# Side-chain substitutions in a minibinder against odorant binding protein 27a

Starting binder: SEEVEELLSQIIFVLALLPVVQERMRKSGGLSEEERRRKRRRFAREVVEIIIELVEELEEAIEEEQQ

Target, odorant binding protein 27a of Heliconius charithonia: MNTLWFFLFLSIALVNGRAISKVPPEYAGLILKAAAECIESTGVGADAIQKVVSATLEDSEPFKTFLYCFSSKSGYVDSNGHFIVDQMTKLIGNHKDKAKFIDTLNLCNKSEGGNTLDTMFQATVCFKENSPIHLTI

The predicted pose of the binder on its target:
């Protein structure tokens, strides 16, 4: 395969395959409160917040600790580090890709790390890479 | 556009966090008043830096729409 054709194929694939869905405003207040509580309790700087809103997943103990605090206090991750599928599903309402969204969550909940933080991180990376829907604030 | 609206929402969210975190830092125990003030200043500076970066991205997104 010609390298030029490979790059053309990759750029087409990267443009396609993901819908964007905005988090409903009624959840924004809860999410804001959870973020503020977790900044205080974990001591992370504001750059962790920027990484969450930009979906930049840093493989570091401080970031994973914040992400777990944030996602669990928001009600989206359980004590085992897995997504709470019913709560995540509420974020997208009656979206046309809802069934695929749920299938992706169930697939990513098969992640098992060496501990809760690594499990949560693996599940989140899996979701970012495979979700048919990109959630934004 | 979706990109412009997304960036605006991110800016608003980060700005909304600032006063909430500042109030929690004012009330936190176990630290001296000077340490609490230093943490609040550092956090505010970090927020400003993030906002500047988001505004630059927003400007680029607006320019792309006008072409």
């Amino acid at each position: 395969m010609n390298t030029l054709w490979f790059f053309l194929f990759l750029s087409i694939a990267l443009v396609n395959g993901r819908a964007i869905s905005k988090v409903p405003p009624e959840y924004a207040g809860l999410i804001l409160k959870a973020a503020a509580e977790c900044i205080e309790s974990t001591g992370v700087g504001a750059d962790a917040i920027q990484k969450v809103v930009s979906a930049t997943l840093e493989d570091s103990e401080p970031f994973k600790t914040f992400l777990y605090c944030f996602s669990s206090k928001s009600g989206y991750v359980d004590s085992n580090g897995h997504f709470i599928v019913d709560q995540m599903t509420k974020l997208i309402g009656n979206h046309k890709d809802k069934a695929k969204f749920i299938d992706t969550l169930n697939l990513c909940n098969k992640s098992e790390g060496g501990n809760t933080l690594d499990t949560m991180f693996q599940a989140t990376v899996c979701f970012k890479e495979n979700s048919p829907i990109h959630l934004t604030i | 556009s979706e990109e412009v609206e997304e960036l605006l929402s991110q800016i608003i969210f980060v700005l909304a966090l600032l006063p909430v975190v500042q109030e929690r830092m004012r009330k936190s125990g176990g630290l001296s008043e000077e340490e609490r003030r230093r943490k609040r200043r550092r956090f505010a500076r970090e927020v400003v830096e993030i906002i500047i970066e988001l505004v630059e991205e927003l400007e680029e997104a607006i320019e792309e729409e006008q072409q």

The starting design lays two helices against a mostly helical face of the target. On binder helix 1, Phe13, Leu17 and Val21 cover a nonpolar patch that includes target Leu32, Ala36, Ile39, Ile49 and Val53, while Arg24 forms a salt bridge with target Glu40. Binder helix 2 meets target Ala46 and Gln50.

All structures and binding effects here are computed and have yet to be confirmed by experiment. Each design is built on, and compared with, the current lead, initially the starting design. Substitutions always refer to the binder.

## 1. F13M and I50S

Binder Phe13 rests among target Ile31, Leu32, Val53 and Ile137, and binder Ile50 lies against target Ala46 and Gln50. Replacing both is predicted to weaken binding greatly. The variant cannot be placed reliably, perhaps because losing the aromatic ring and a branched aliphatic side chain removes too much nonpolar contact.

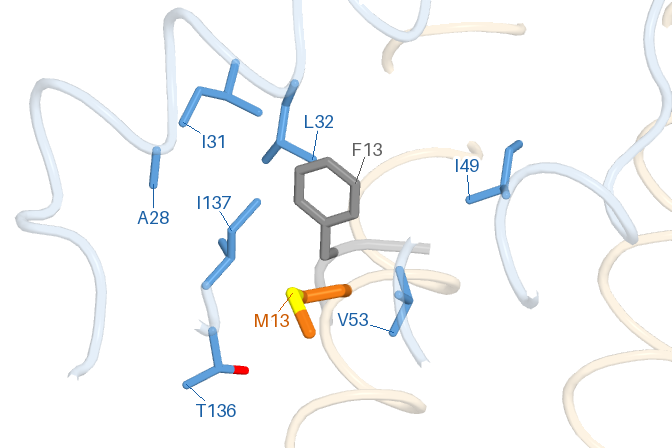
F13M near target Ile31, Leu32, Val53 and Ile137, with the old side chain gray, the new one orange and target residues blue. Here and below, any dashes link polar atoms that lie close in one sampled model; the text counts only contacts that most of the models share.

## 2. L17M and F43L

Binder Leu17 touches target Leu32, Ala35, Ala36 and Ile49, while Phe43 covers target Ile39, Ala46 and Ile49. This design ranks lower, and its binding position is uncertain. Both replacements are hydrophobic, which suggests that shape matters as well as nonpolar character.

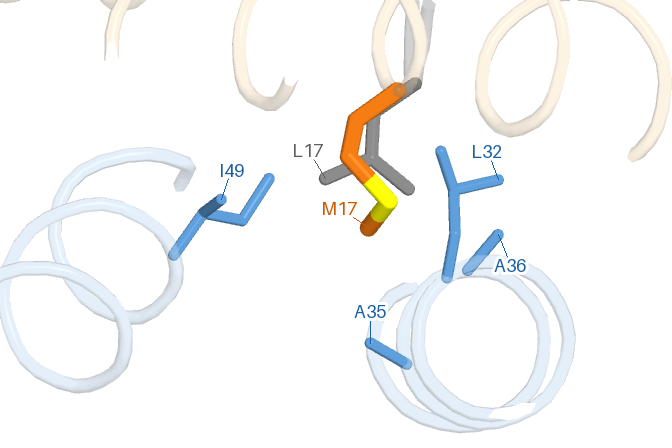
L17M with target Leu32, Ala35, Ala36 and Ile49.

## 3. R24H and F43E

These substitutions replace Phe43 and also Arg24, which runs along target Ala36 and Glu37 and pairs with target Glu40. The design is expected to be a much weaker binder and has no dependable modelled orientation. Histidine is short and mostly neutral, a poor salt-bridge partner, while glutamate brings charge to a nonpolar patch. Either could be responsible.

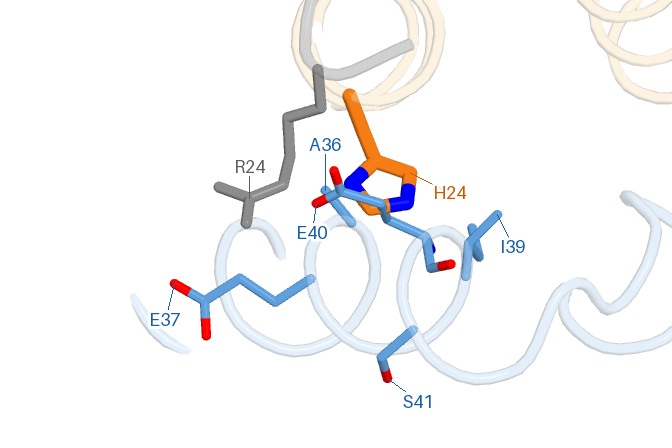
R24H, laid onto the earlier design's pose, near target Ala36, Glu37 and Glu40.

## 4. L17V

Leu17, which spans target Leu32, Ala35, Ala36 and Ile49, is shortened to valine. The substitution is predicted to strengthen binding, and this design becomes the current lead. Val17 keeps only Leu32 and Ile49, but binder Gln10 now reaches target Ser54, Phe13 reaches target Ile49, and Ile50 reaches target Asp47. The smaller side chain may let its neighbors settle closer.

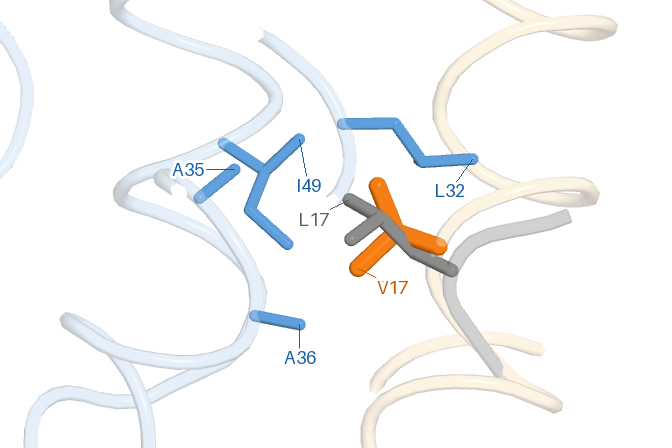
L17V among target Leu32, Ala35, Ala36 and Ile49.

## 5. I50W

Tryptophan replaces binder Ile50, which contacts target Ala46, Asp47 and Gln50. The design is predicted to bind worse. Trp50 shifts toward target Ile49 and Val53 while keeping Gln50, and binder Phe13 and Val17 both lose target Ile49. The bulky ring probably intrudes on surface that helix 1 was using.

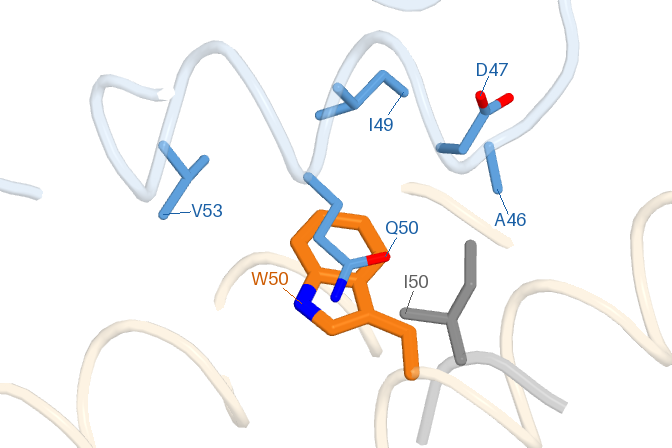
I50W with target Ala46, Asp47, Ile49, Gln50 and Val53.

## 6. E6D and Q10L

Binder Glu6 only grazes target Ile20 and His134, whereas Gln10 sits against target Val53 and Ser54. The double substitution ranks much lower and leaves the binding arrangement unresolved. Removing the amide of the more engaged Gln10 is a plausible cause, although this pair alone cannot establish that.

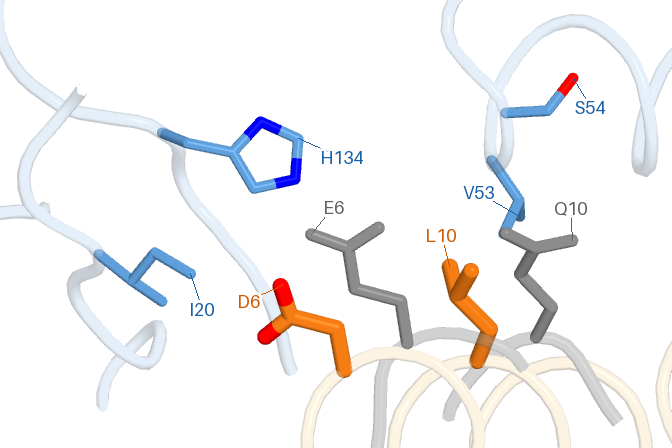
Q10L and E6D with target Ile20, Val53, Ser54 and His134.

## 7. V47I

Binder Val47, in marginal contact with target Ala46, gains a methylene group. Predicted binding is essentially unchanged, and the current lead stays. Ile47 meets Ala46 more fully, but binder Gln10 loses target Ser54 and Ile50 loses target Asp47, so gains and losses may cancel.

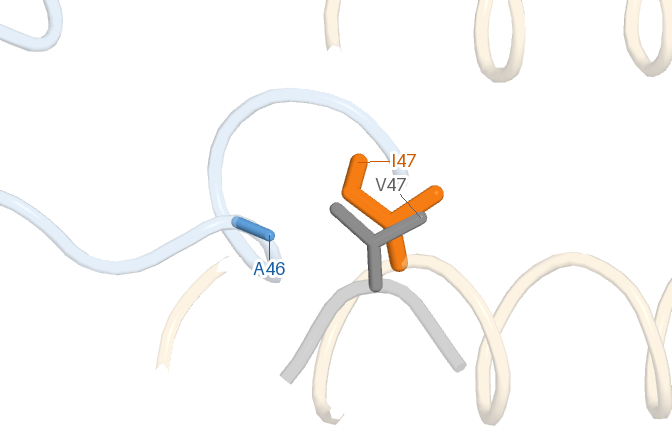
V47I beside target Ala46.

## 8. E2D and F43Y

In the current lead, binder Glu2 touches target Ile20, and Phe43 covers target Ile39 and Ala46. This design is expected to be a much stronger binder, and both substitutions are carried forward. The new residues keep the same partners. Elsewhere, binder Ser9 hydrogen-bonds to target Thr136, Val14 meets target Gln50, and Val17 meets target Ala35. The helices may seat better, but the local contacts do not reveal which substitution is responsible.

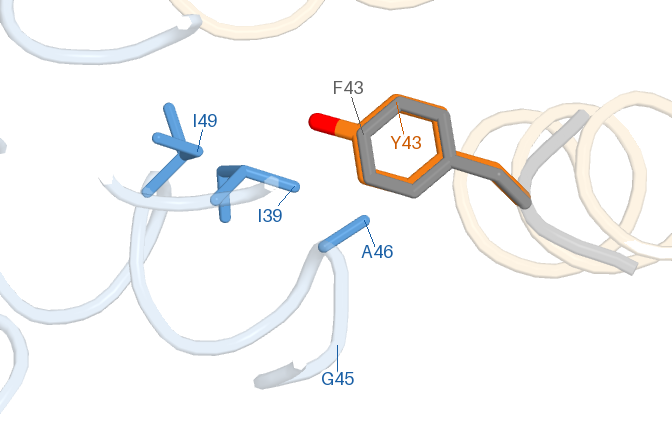
F43Y with target Ile39, Gly45, Ala46 and Ile49.

## 9. F13Y and I50V

Phe13, now surrounded by target Ile31, Leu32, Ile49, Val53 and Ile137, gains a hydroxyl, while Ile50, against target Ala46, Asp47 and Gln50, is shortened. The pair is predicted to weaken binding substantially. Tyr13 hydrogen-bonds to the target Ile137 backbone but loses Ile31 and Ile49, and Val50 loses Ala46. The bond from Ser9 to target Thr136 also disappears. New polar contacts apparently do not repay the lost packing.

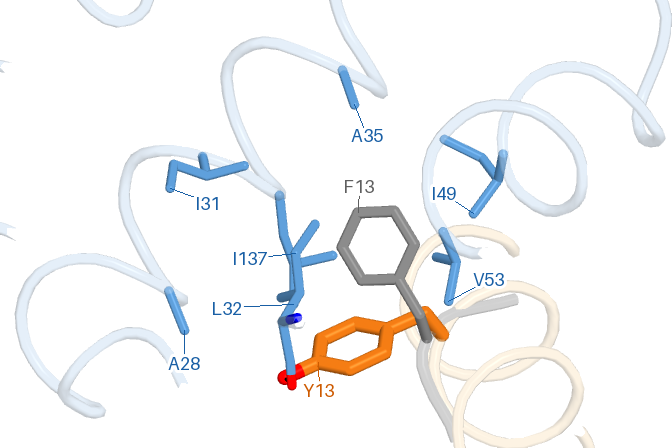
F13Y with target Ile31, Leu32, Ile49, Val53 and Ile137.

## 10. F13N and V14I

Asparagine replaces Phe13 in its nonpolar pocket, and isoleucine replaces Val14, which touches target Gln50. The design ranks far lower, with no trustworthy placement on the target. A small polar amide would probably leave the pocket underfilled, though Ile14 may also contribute.

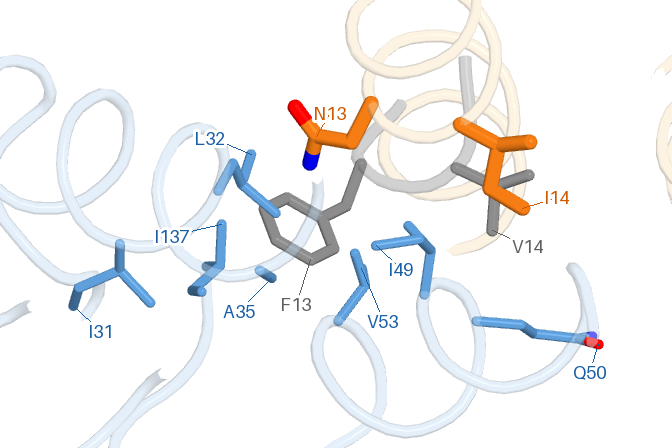
F13N and V14I with target Ile31, Leu32, Ile49, Gln50, Val53 and Ile137.

## 11. F13W and I50Y

Larger aromatics replace both Phe13, in the pocket around target Leu32, and Ile50, beside target Ala46, Asp47 and Gln50. This design is predicted to bind much worse. Both keep their partners, with Trp13 adding a hydrogen bond to the target Ile137 backbone and Tyr50 one to target Gln50. However, binder Ser9, Gln10 and Val14 lose target Thr136, Ser54 and Gln50, respectively. The extra bulk may displace helix 1.

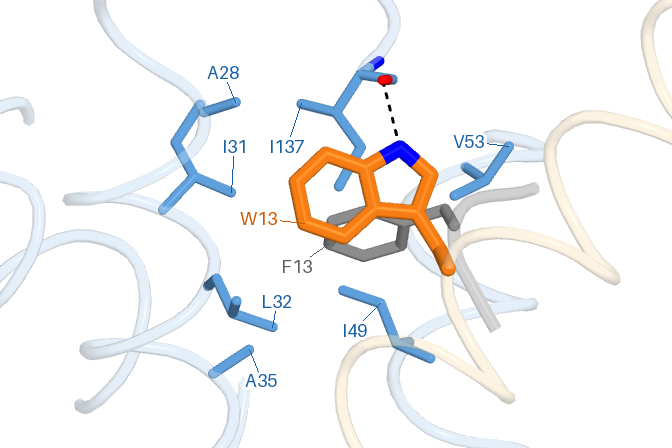
F13W with target Ile31, Leu32, Ile49, Val53 and Ile137.

## 12. S9N and V20L

Binder Ser9 hydrogen-bonds to target Thr136, and Val20 touches target Ala36. With both replaced, the design ranks higher and becomes the current lead. Asn9 preserves the hydrogen bond, while Leu20 reaches target Leu32 and Lys33 in place of Ala36. Binder Val14 gains target Ile49, and Ser28 hydrogen-bonds to target Glu40. Leucine's longer reach may help, but the two effects are not separated.

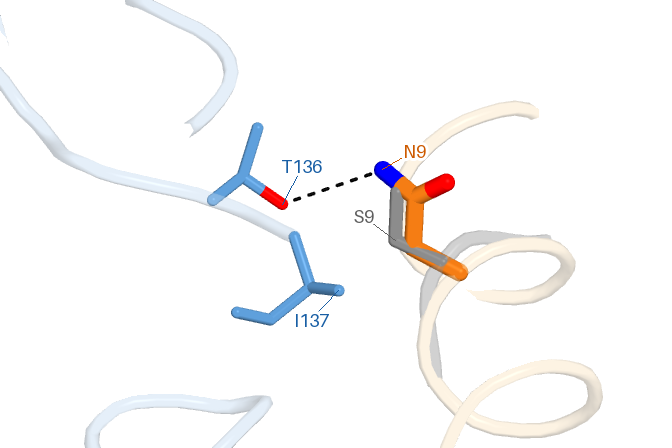
S9N beside target Thr136 and Ile137.

## 13. Q10N and Y43F

Gln10, against target Val53 and Ser54, is shortened, and Tyr43, over target Ile39 and Ala46, reverts to phenylalanine. The result is expected to be a weaker binder. Phe43 keeps its partners, but Asn10 loses Ser54. Binder Asn9 loses its bond to target Thr136, and Val14 leaves target Ile49 and Gln50. New contacts from Glu6 to target His134 and Thr136 suggest a shift of helix 1.

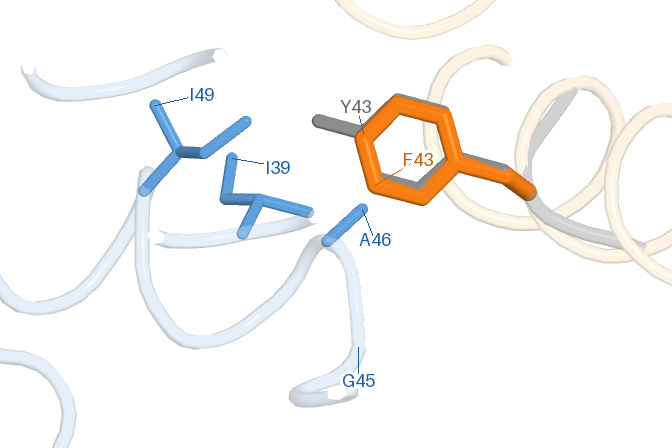
Y43F with target Ile39, Gly45, Ala46 and Ile49.

## 14. Q10N

Here Gln10, with its contacts to target Val53 and Ser54, is the only residue changed. This too is predicted to weaken binding. Asn10 retains only Val53, and the same losses recur at binder Asn9 and Val14. Shortening this side chain may therefore account for the preceding result, leaving the value of the Tyr43 hydroxyl unsettled.

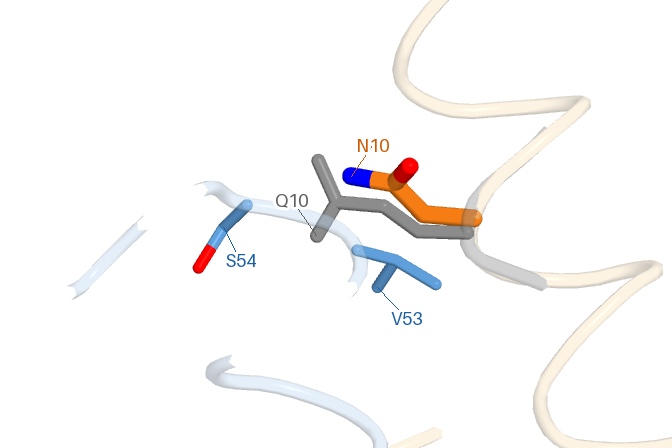
Q10N near target Val53 and Ser54, with the old binder laid onto the new pose.

## 15. M25G and L54M

Binder Met25 and Leu54 only brush target Ile39 and Gln50, respectively. Replacing them gives a design that ranks much lower. Met54 engages Gln50, but Gly25 has no lasting contact, and binder Asn9, Val14 and Val17 lose target Thr136, Ile49 and Ala35, respectively. Glycine favors helices poorly and may loosen helix 1, although it is not tested alone.

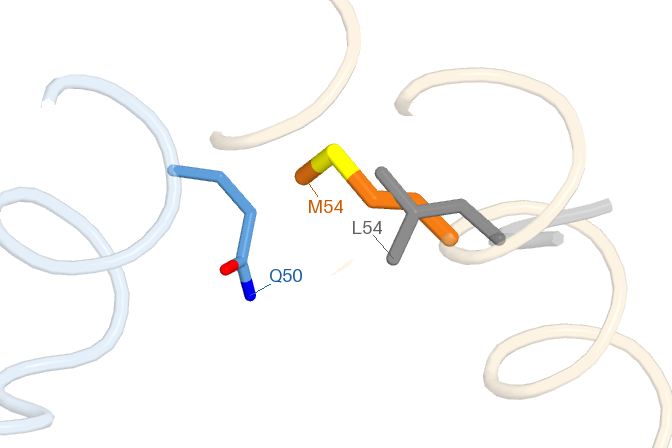
L54M beside target Gln50.

## 16. E6D

Glu6, which lightly touches target Ile20, is shortened to aspartate. The design ranks about level with the current lead and is not adopted. Asp6 makes no persistent target contact, and binder Val14 loses target Ile49. This tolerance points to Q10L as the likelier problem in design 6, although the background differs.

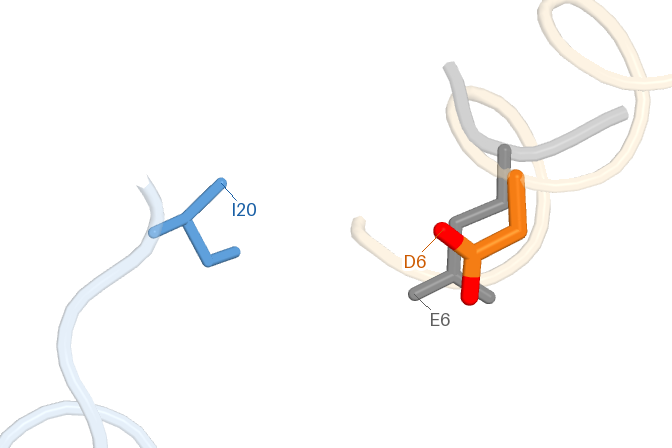
E6D near target Ile20.

## 17. Q10S

Serine replaces Gln10 at its site against target Val53 and Ser54. The design is predicted to bind worse. Ser10 scarcely reaches Val53 and loses Ser54. Together with the asparagine and leucine variants, this suggests that the position needs glutamine's length, and possibly its polar tip.

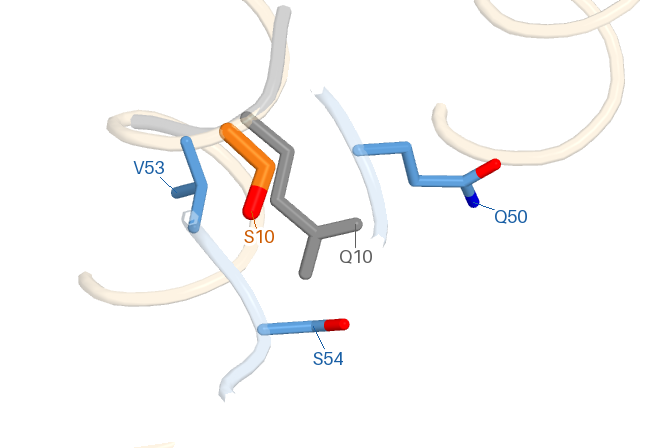
Q10S with target Gln50, Val53 and Ser54.

## 18. R41E

This substitution reverses the charge of binder Arg41, which has no sustained contact with the target. Predicted binding hardly changes, so the current lead is retained. Glu41 also stays clear of the target, which probably explains the tolerance, although binder Arg24 loses some packing against target Glu40.

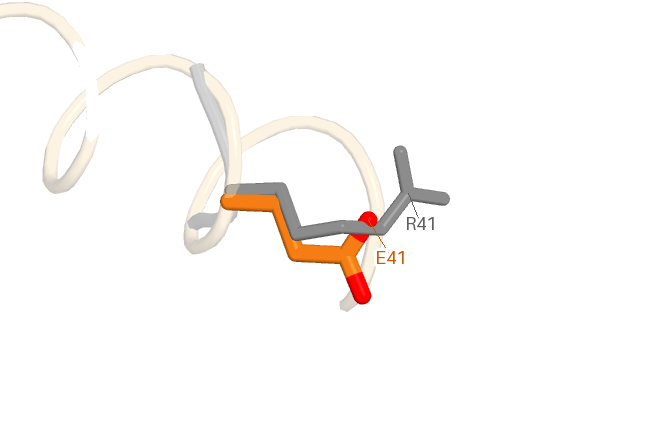
R41E, with no target residue close enough to be drawn.

## 19. A16I and R24E

Binder Ala16 sits against target Leu32, while Arg24 lies along target Ala36 and Glu37 and forms the salt bridge to Glu40. The design is expected to be a far weaker binder, and its position on the target is poorly defined. Glu24 would likely be repelled by both target glutamates, and Ile16 may crowd Leu32.

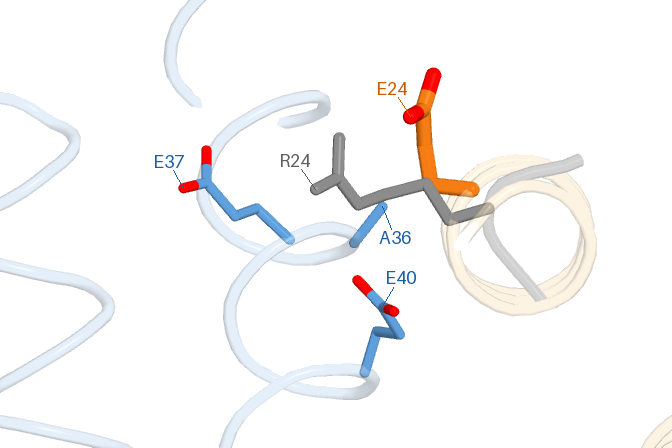
R24E, laid onto the earlier design's pose, with target Ala36, Glu37 and Glu40.

## The final design and what the target favors

Design 12 is the best overall, carrying E2D, S9N, L17V, V20L and F43Y. It ranks far higher than the starting design, and its interface is predicted with confidence.

Final binder: SDEVEELLNQIIFVLAVLPLVQERMRKSGGLSEEERRRKRRRYAREVVEIIIELVEELEEAIEEEQQ

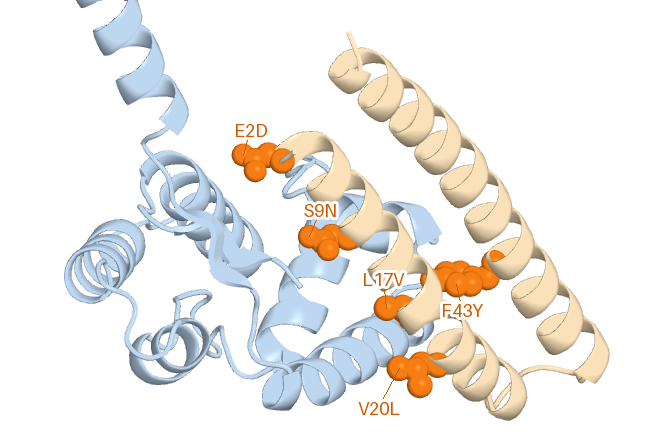
The final complex, with the target pale blue, the binder pale orange and side chains that differ from the start as orange spheres.

The predictions favor a closely fitted nonpolar core. Binder Phe13 fills the pocket of target Ile31, Leu32, Ile49, Val53 and Ile137, and every design replacing it ranks far lower, though each carries a second substitution. Along the same helix, valine is preferred to leucine at position 17, with Val14, Ala16, Leu20 and Val21 completing the surface. On helix 2, the favored designs keep an aromatic ring at position 43, over target Ile39 and Ala46, and isoleucine at position 50.

Around this core, the predictions favor glutamine at binder position 10 to reach target Val53 and Ser54, a hydrogen-bonding side chain at position 9 for target Thr136, and arginine at position 24 for target Glu40. Binder positions 6, 41 and 47 tolerate the changes tried.

The results argue against shortening Gln10 or placing tryptophan at position 50. Less directly, they disfavor acidic residues at positions 24 and 43 and glycine within helix 1. Added hydrogen bonds do not ensure better predicted binding when existing contacts are lost.